Substitutions in a nanobody designed against a NIPSNAP family protein

The target was a NIPSNAP family protein from an Oscillospiraceae bacterium.

Target sequence: MMYEVRIYRAKEGKFDKICNRFSDGTLRIFEKLNIEVTDFWIDKNKGVLVYVCKFDDIADQAKKWGLFSGDPEWKDLKMKSEENGPLLESIESFNMERAPFFNSK

Starting nanobody, numbered sequentially along the chain: QVQLQESGGGLVQAGGSLRLSCAASGTTGRLLFMGWYRQAPGKEREFVATISRKREAYYADSVKGRFTISRDNAKNTVYLQMNSLKPEDTAVYYCAVYVDPKIMEDDDYYYWGQGTQVTVSS

Predicted complex (target, then binder):
């Protein structure tokens, strides 16, 4: 059991568009491909969003991101959302485990 | 930034064998996984096999015991040995590499080859 934290930093003026891409399609595509999102957070003042995916192991992670990257619904959504340029300044990713000293709610 | 060149596809009779190759070039220092996906006409793309930098191999259930994935880290090349081929293995086979996200500015961490056709006749 492993988790991946992803931190997206939006380009100036693009934060609402990246959020809308998630709500309009990306989260449904995750569900279709059995990519479980356990937590999702935003800081709209700094244009940052953070989300956490759950995977069985690193091979499951690699497999599912491959299926996502090759998904034609995702390719269409990404192309349309970026018709006026890229949305993201950067993405960071960390593979993590639950901290044994904290019970999540 | 990563370019992938596949080879080794073709036509083979059921029960036969093929070996696919895929060489990666460009910015290749952090290829975490190299692998193969396939897509038959009218079907969705499916996972076939992937292999880590430490050469830990992972397979779809439909190919376990028949296909063997390997990689040469010095050549940034992944291979798929396909034995005991069946007509249902007929598809375009795509090489794909999963790159360390810390070197990316995009939410696509996968690079894809153009695909190579494998056709298994009955």
């Amino acid at each position: 059991m492993m988790y991946e934290v992803r931190i997206y930093r939006a380009k100036e003026g693009k934060f609402d568009k990246i959020c809308n891409r998630f709500s309009d399609g990306t989260l449904r595509i995750f569900e279709k491909l059995n990519i479980e999102v356990t937590d999702f957070w935003i800081d709209k003042n700094k244009g940052v969003l953070v989300y956490v995916c759950k995977f069985d192991d690193i091979a499951d992670q690699a497999k599912k991101w491959g299926l996502f990257s090759g998904d034609p619904e995702w390719k269409d959504l990404k192309m349309k959302s970026e018709e006026n340029g890229p949305l993201l300044e950067s993405i960071e990713s960390f593979n993590m485990e639950r901290a044994p000293f904290f019970n999540s709610k | 930034q990563v370019q992938l060149q596949e080879s080794g596809g073709g036509l083979v009779q059921a029960g036969g064998s093929l070996r696919l190759s895929c060489a990666a070039s460009g910015t290749t220092g952090r290829l975490l996984f190299m692998g193969w996906y396939r897509q038959a006409p009218g079907k969705e793309r499916e996972f076939v096999a992937t292999i880590s930098r430490k050469r830990e191999a992972y397979y779809a259930d439909s190919v376990k015991g028949r296909f063997t994935i390997s990689r040469d880290n010095a050549k940034n090349t992944v291979y798929l040995q396909m034995n005991s081929l069946k007509p249902e293995d007929t598809a375009v086979y795509y090489c794909a590499v999963y790159v360390d996200p810390k070197i990316m500015e995009d939410d696509d961490y996968y690079y894809w080859g153009q695909g190579t056709q494998v056709t298994v006749s009955s």

All structures and binding effects described here were computed, not measured.

The first design changed the nanobody's Tyr58 to Leu, Tyr98 to Phe, Asp106 to Gly and Tyr110 to Arg. On the target, Tyr58 had touched Ala59, Tyr98 had touched Ala62, and Asp106 had formed a salt bridge with Lys78. Tyr110 had hydrogen-bonded to the target's Ala62 backbone and rested against Trp65, Gly66 and Ser69. The combination was predicted to be severely damaging. No reliable binding arrangement emerged, and no single substitution could be blamed.

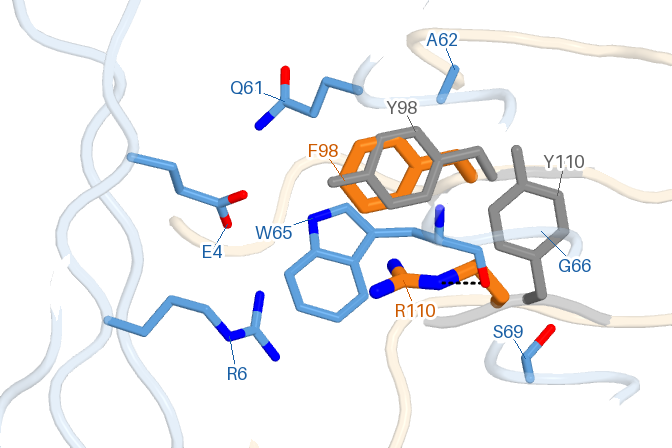
Tyr110 to Arg and Tyr98 to Phe near target Ala62, Trp65 and Gly66, with old side chains gray, new ones orange and target residues blue. Dashes in these pictures mark polar contacts in a single prediction; the description keeps to bonds found in a majority of the models.

The second design paired Tyr110 to Arg with Asp108 to Ser, at a residue that had touched target Lys78. This was predicted to be very damaging. The complex was again uncertain, possibly because charged arginine suits the largely uncharged helical surface around target Gly66 poorly.

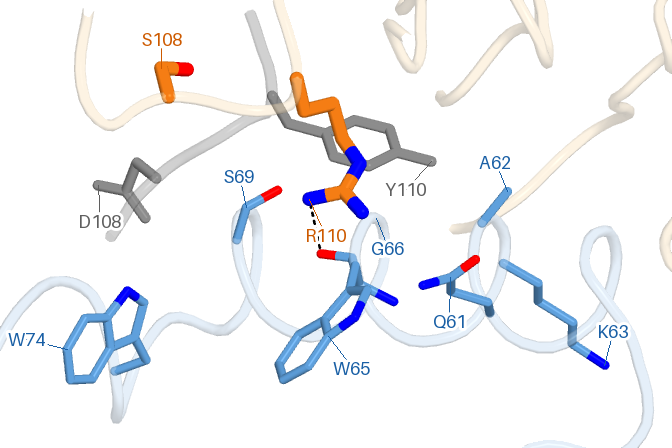
Tyr110 to Arg and Asp108 to Ser near target Trp65, Gly66 and Trp74.

Next came Phe33 to Ile and Asp107 to Leu. Phe33 had covered target Ile58, Ala59 and Ala62, while Asp107 had sat among target Tyr8, Trp74, Leu88 and Ile91, forming a salt bridge with Arg21. A strongly damaging effect was predicted, with no dependable placement. Leucine cannot pair with arginine, which may have contributed.

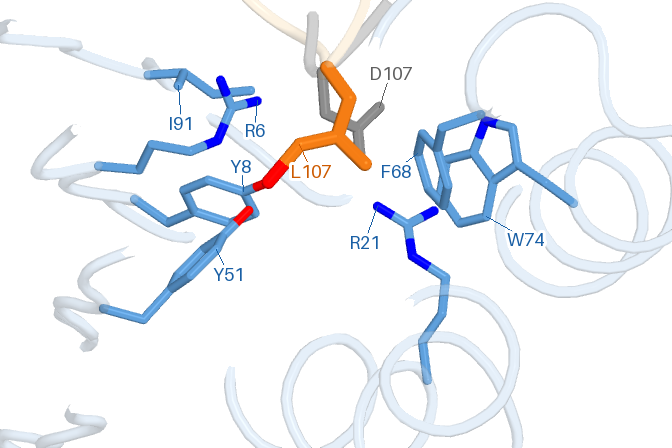
Asp107 to Leu near target Tyr8, Arg21 and Trp74.

The fourth design changed Phe33 to Asn and Asp106 to Asn, at the contacts with target Ile58 and Lys78, respectively. It was predicted to be damaging. Its geometry was unresolved, but losing both a nonpolar ring and a charge pair was a plausible cause.

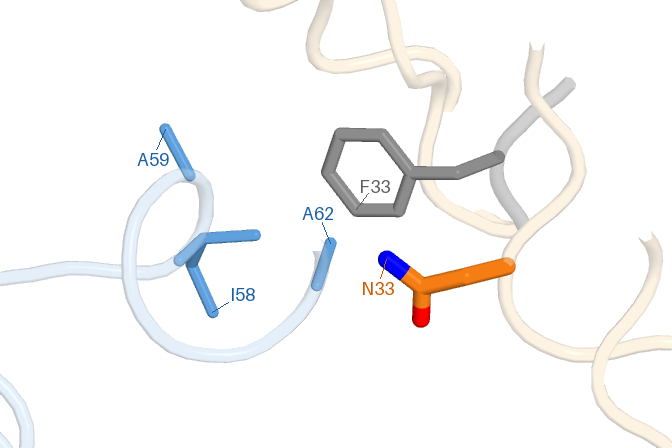
Phe33 to Asn near target Ile58, Ala59 and Ala62.

The fifth combined Gly29 to Leu, Arg53 to Tyr, Lys102 to Glu and Glu105 to Leu. Only Glu105 had consistently reached the target, grazing Leu88 and Glu89. The set was predicted to be damaging and gave no trustworthy complex, which the original contacts did not explain.

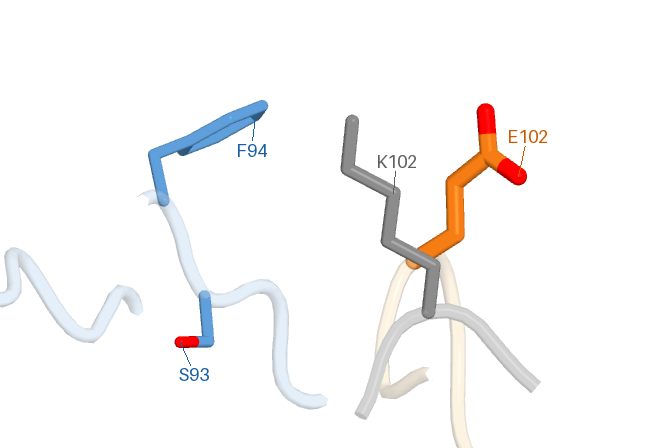
Lys102 to Glu near target Ser93 and Phe94.

Phe33 to Trp, Asp106 to Glu, Asp107 to Gly and Tyr110 to Ser followed. The old residues had engaged target Ile58, Lys78, Arg21 and Trp65, respectively. Together the substitutions were predicted to be highly damaging. No clear arrangement was found, and glycine's inability to pair with target Arg21 was one possible reason.

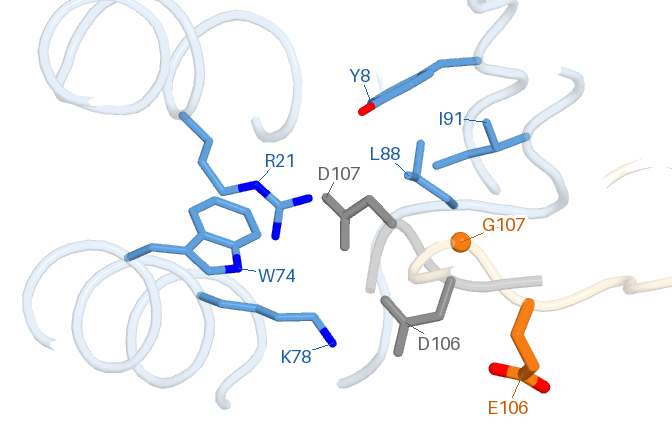
Asp107 to Gly and Asp106 to Glu near target Arg21, Trp74 and Lys78.

The seventh design introduced Tyr98 to Asn, Lys102 to Leu, Glu105 to Trp and Tyr110 to Pro. Both tyrosines had met the target helix at Ala62, whereas the other residues had made little or no contact. The prediction was a damaging effect, with the docking uncertain. Proline may have distorted the base of the nanobody's CDR3 loop.

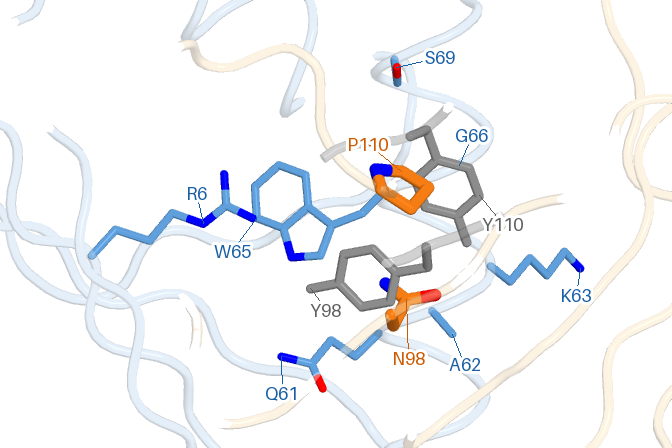
Tyr110 to Pro and Tyr98 to Asn near target Ala62 and Trp65.

The eighth comprised Tyr58 to Asp, Pro101 to Ser, Glu105 to Gln and Tyr110 to Leu, at residues that had adjoined target Ala59, Ser93, Glu89 and Trp65, respectively. It was predicted to be severely damaging. Without a credible complex, the cause could not be assigned.

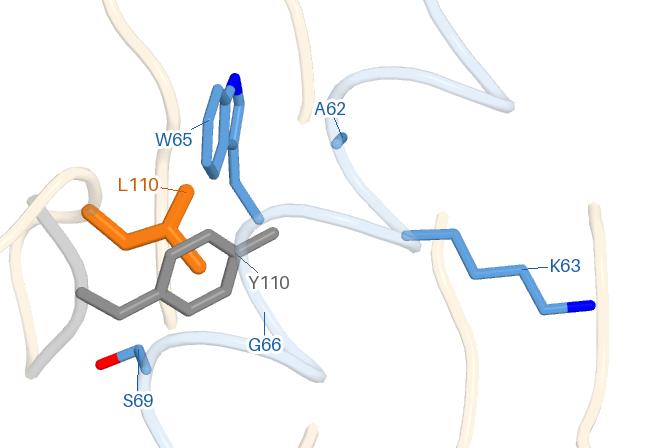
Tyr110 to Leu near target Trp65, Gly66 and Ser69.

Asp107 to Glu and Tyr110 to Thr then altered the partner of target Arg21 and the ring lying against target Trp65. The pair was predicted to be tolerated, leaving the start as the running best. Glu107 kept the salt bridge and used its backbone to hydrogen-bond to target Arg6, while Thr110 touched only Gly66. The nanobody's Met104 also gained a backbone hydrogen bond with target Ile91. These gains may have offset the lost tyrosine contacts.

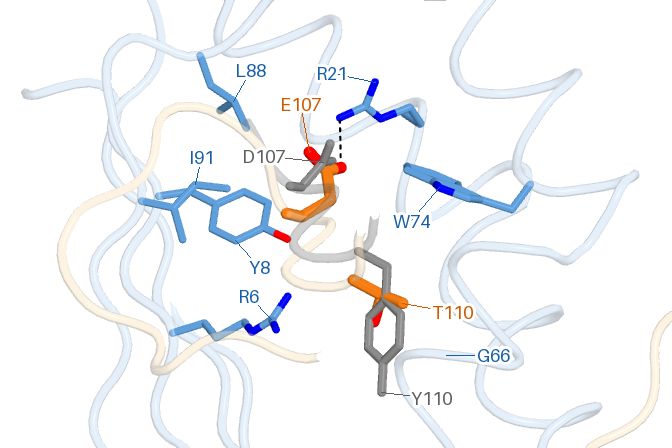
Asp107 to Glu and Tyr110 to Thr near target Arg6, Arg21 and Gly66.

The tenth design made Tyr58 to His, Tyr98 to Pro, Asp107 to Ser and Asp108 to Tyr, replacing residues that had contacted target Ala59, Ala62, Arg21 and Lys78, respectively. A damaging effect was predicted, and placement was unreliable. Removing acids beside the target's basic residues may have played a part.

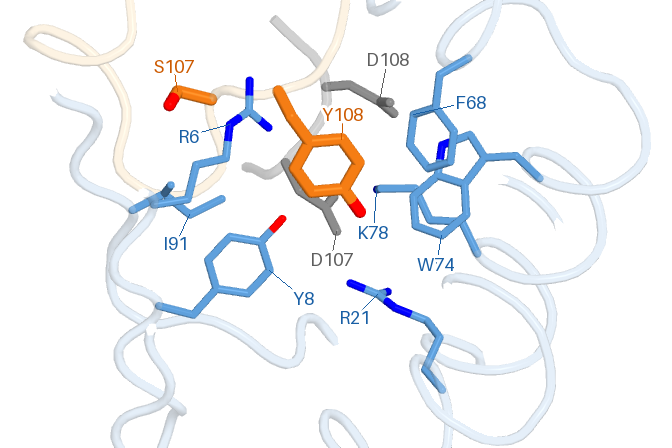
Asp107 to Ser and Asp108 to Tyr, overlaid on the earlier complex near target Arg21 and Lys78.

The next substitutions were Pro101 to Leu and Tyr109 to Asn. Pro101 had touched target Ser93, and Tyr109 had leaned on target Arg6 and Ile91. This design was predicted to be advantageous and became the running best. The new side chains only brushed Ser93 and Arg6, but the nanobody's Lys102 gained a backbone hydrogen bond with Ser93, and Tyr98 reached target Trp65. The benefit may have come from the loop settling against the target strand.

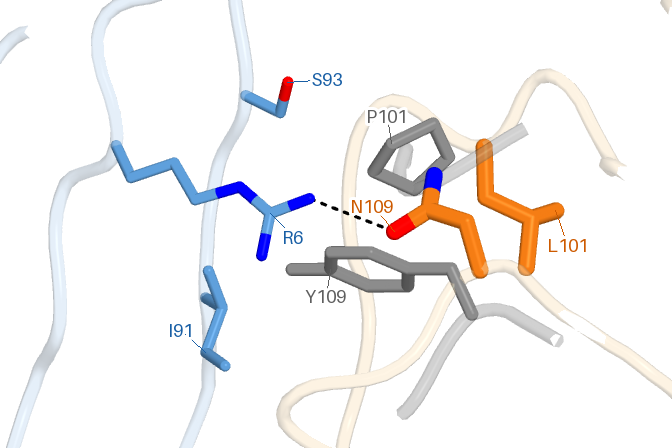
Pro101 to Leu and Tyr109 to Asn near target Arg6, Ile91 and Ser93.

On this background, Phe33 to Ile was combined with Met104 to Leu. Phe33 had spanned target Ile58, Ala59 and Ala62, and Met104 had touched and backbone-bonded to target Ile91. The result was predicted to be strongly damaging. Leu104 preserved those contacts and added Ser93, whereas Ile33 retained only Ala62, and Tyr110 lost target Ser69. Reduced coverage of the helix was the likelier cause.

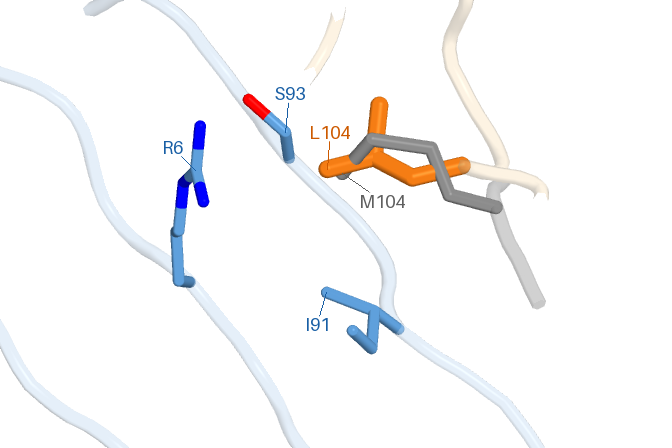
Met104 to Leu near target Ile91 and Ser93.

The thirteenth design changed Lys54 to Gly and Tyr110 to Val. Lys54 had lacked any stable contact, while Tyr110 had lain along target Ala62, Trp65, Gly66 and Ser69. Predicted to be advantageous, both substitutions entered the running best. Gly54 made no lasting contact, and Val110 kept the helix contacts except Ala62, giving up the hydrogen bond there. Together with the threonine design, this suggested that a compact, beta-branched side chain fitted, although neither was tested alone.

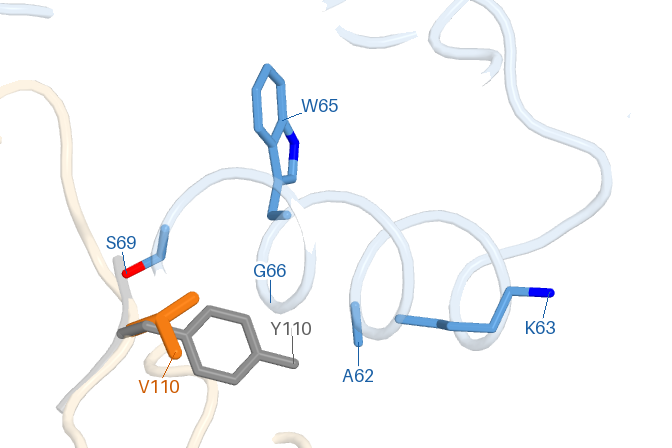
Tyr110 to Val near target Trp65, Gly66 and Ser69.

Lys102 to Ser, Ile103 to Val, Met104 to Ser and Asp107 to Glu came next. The first three residues had run along the target from Ile91 to Phe94, and Asp107 had paired with target Arg21. The set was predicted to be advantageous and became the running best. Ser102 lost the backbone bond to Ser93, but Val103 rested on Glu92 and Ser104 kept the backbone bond to Ile91. Glu107 formed salt bridges with both Arg21 and Lys78, plus a backbone hydrogen bond to Arg6. Its longer reach may have helped, though the earlier Glu107 design had shown no net gain.

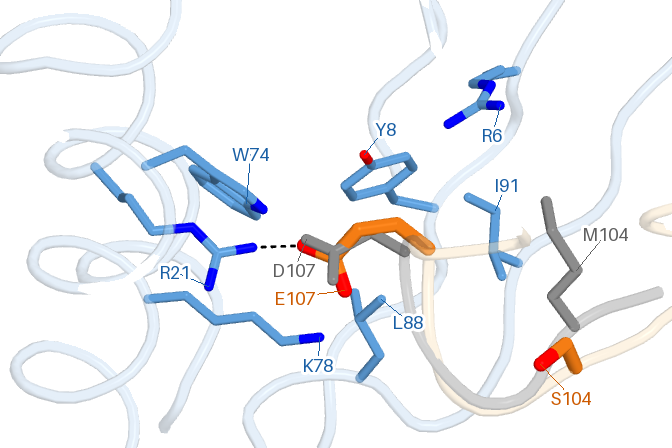
Asp107 to Glu and Met104 to Ser near target Arg21, Lys78 and Ile91.

The fifteenth design changed Tyr98 to Trp and Glu107 to Arg. Tyr98 had hydrogen-bonded to target Gln61 and touched Ala62 and Trp65, while Glu107 had bridged target Arg21 and Lys78. A severely damaging effect was predicted, with no convincing complex. Arginine would probably be repelled by those basic residues, although tryptophan's bulk may also have mattered.

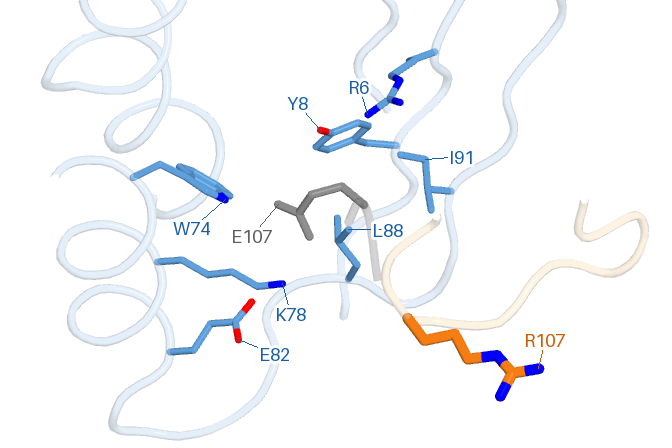
Glu107 to Arg, overlaid on the earlier complex near target Arg6, Trp74 and Lys78.

Another design combined Phe33 to Val, Tyr98 to Lys, Leu101 to Met and Ser102 to Leu. The aromatic residues had met the target helix around Ala62, and the others had adjoined target Ile91 and Ser93. It was predicted to be highly damaging. The nanobody docked differently: Val33 had no stable contact, Lys98 hydrogen-bonded to target Ser93, Met101 touched Glu92, and Leu102 backbone-bonded to Ile91. Losing both rings may have released the helix.

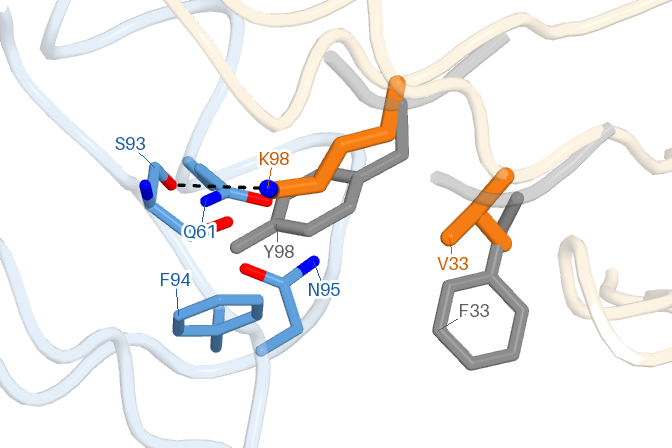
Tyr98 to Lys and Phe33 to Val, with the old binder overlaid on the new arrangement near target Gln61 and Ser93.

The fourteenth design was best overall. It was predicted to be greatly advantageous relative to the start, with moderate confidence in its interface.

Final sequence: QVQLQESGGGLVQAGGSLRLSCAASGTTGRLLFMGWYRQAPGKEREFVATISRGREAYYADSVKGRFTISRDNAKNTVYLQMNSLKPEDTAVYYCAVYVDLSVSEDEDNVYWGQGTQVTVSS

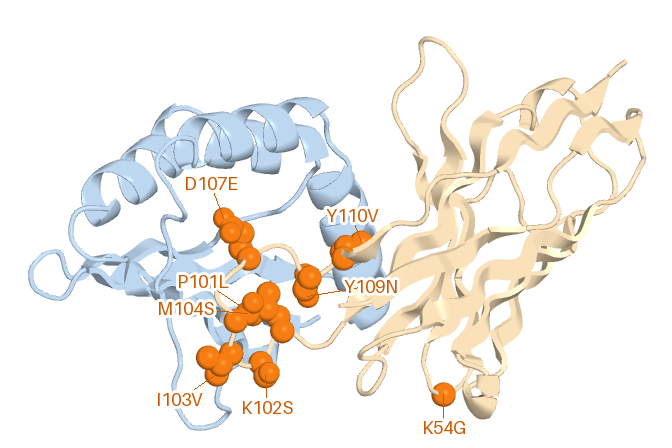
The final complex, with the target pale blue, the nanobody pale orange and side chains differing from the start as orange spheres.

The predictions favored an acid at nanobody position 107, with glutamate reaching target Arg21 and Lys78, and retention of Asp106 beside Lys78. Along the target helix from Ile58 to Gly70, they favored keeping the nanobody's Phe33, Tyr58 and Tyr98, with compact valine at 110. The nanobody's framework residues Tyr37, Phe47 and Trp112 also lined this helix but were never varied. Against the target strand from Ile91 to Ser93, the favored loop carried Leu101, Val103 and a backbone hydrogen bond from Ser104. The changes to avoid were neutral or basic residues at 107, arginine at 110, and replacement of the rings at 33, 58 or 98, though all of these were judged only in combination with other substitutions.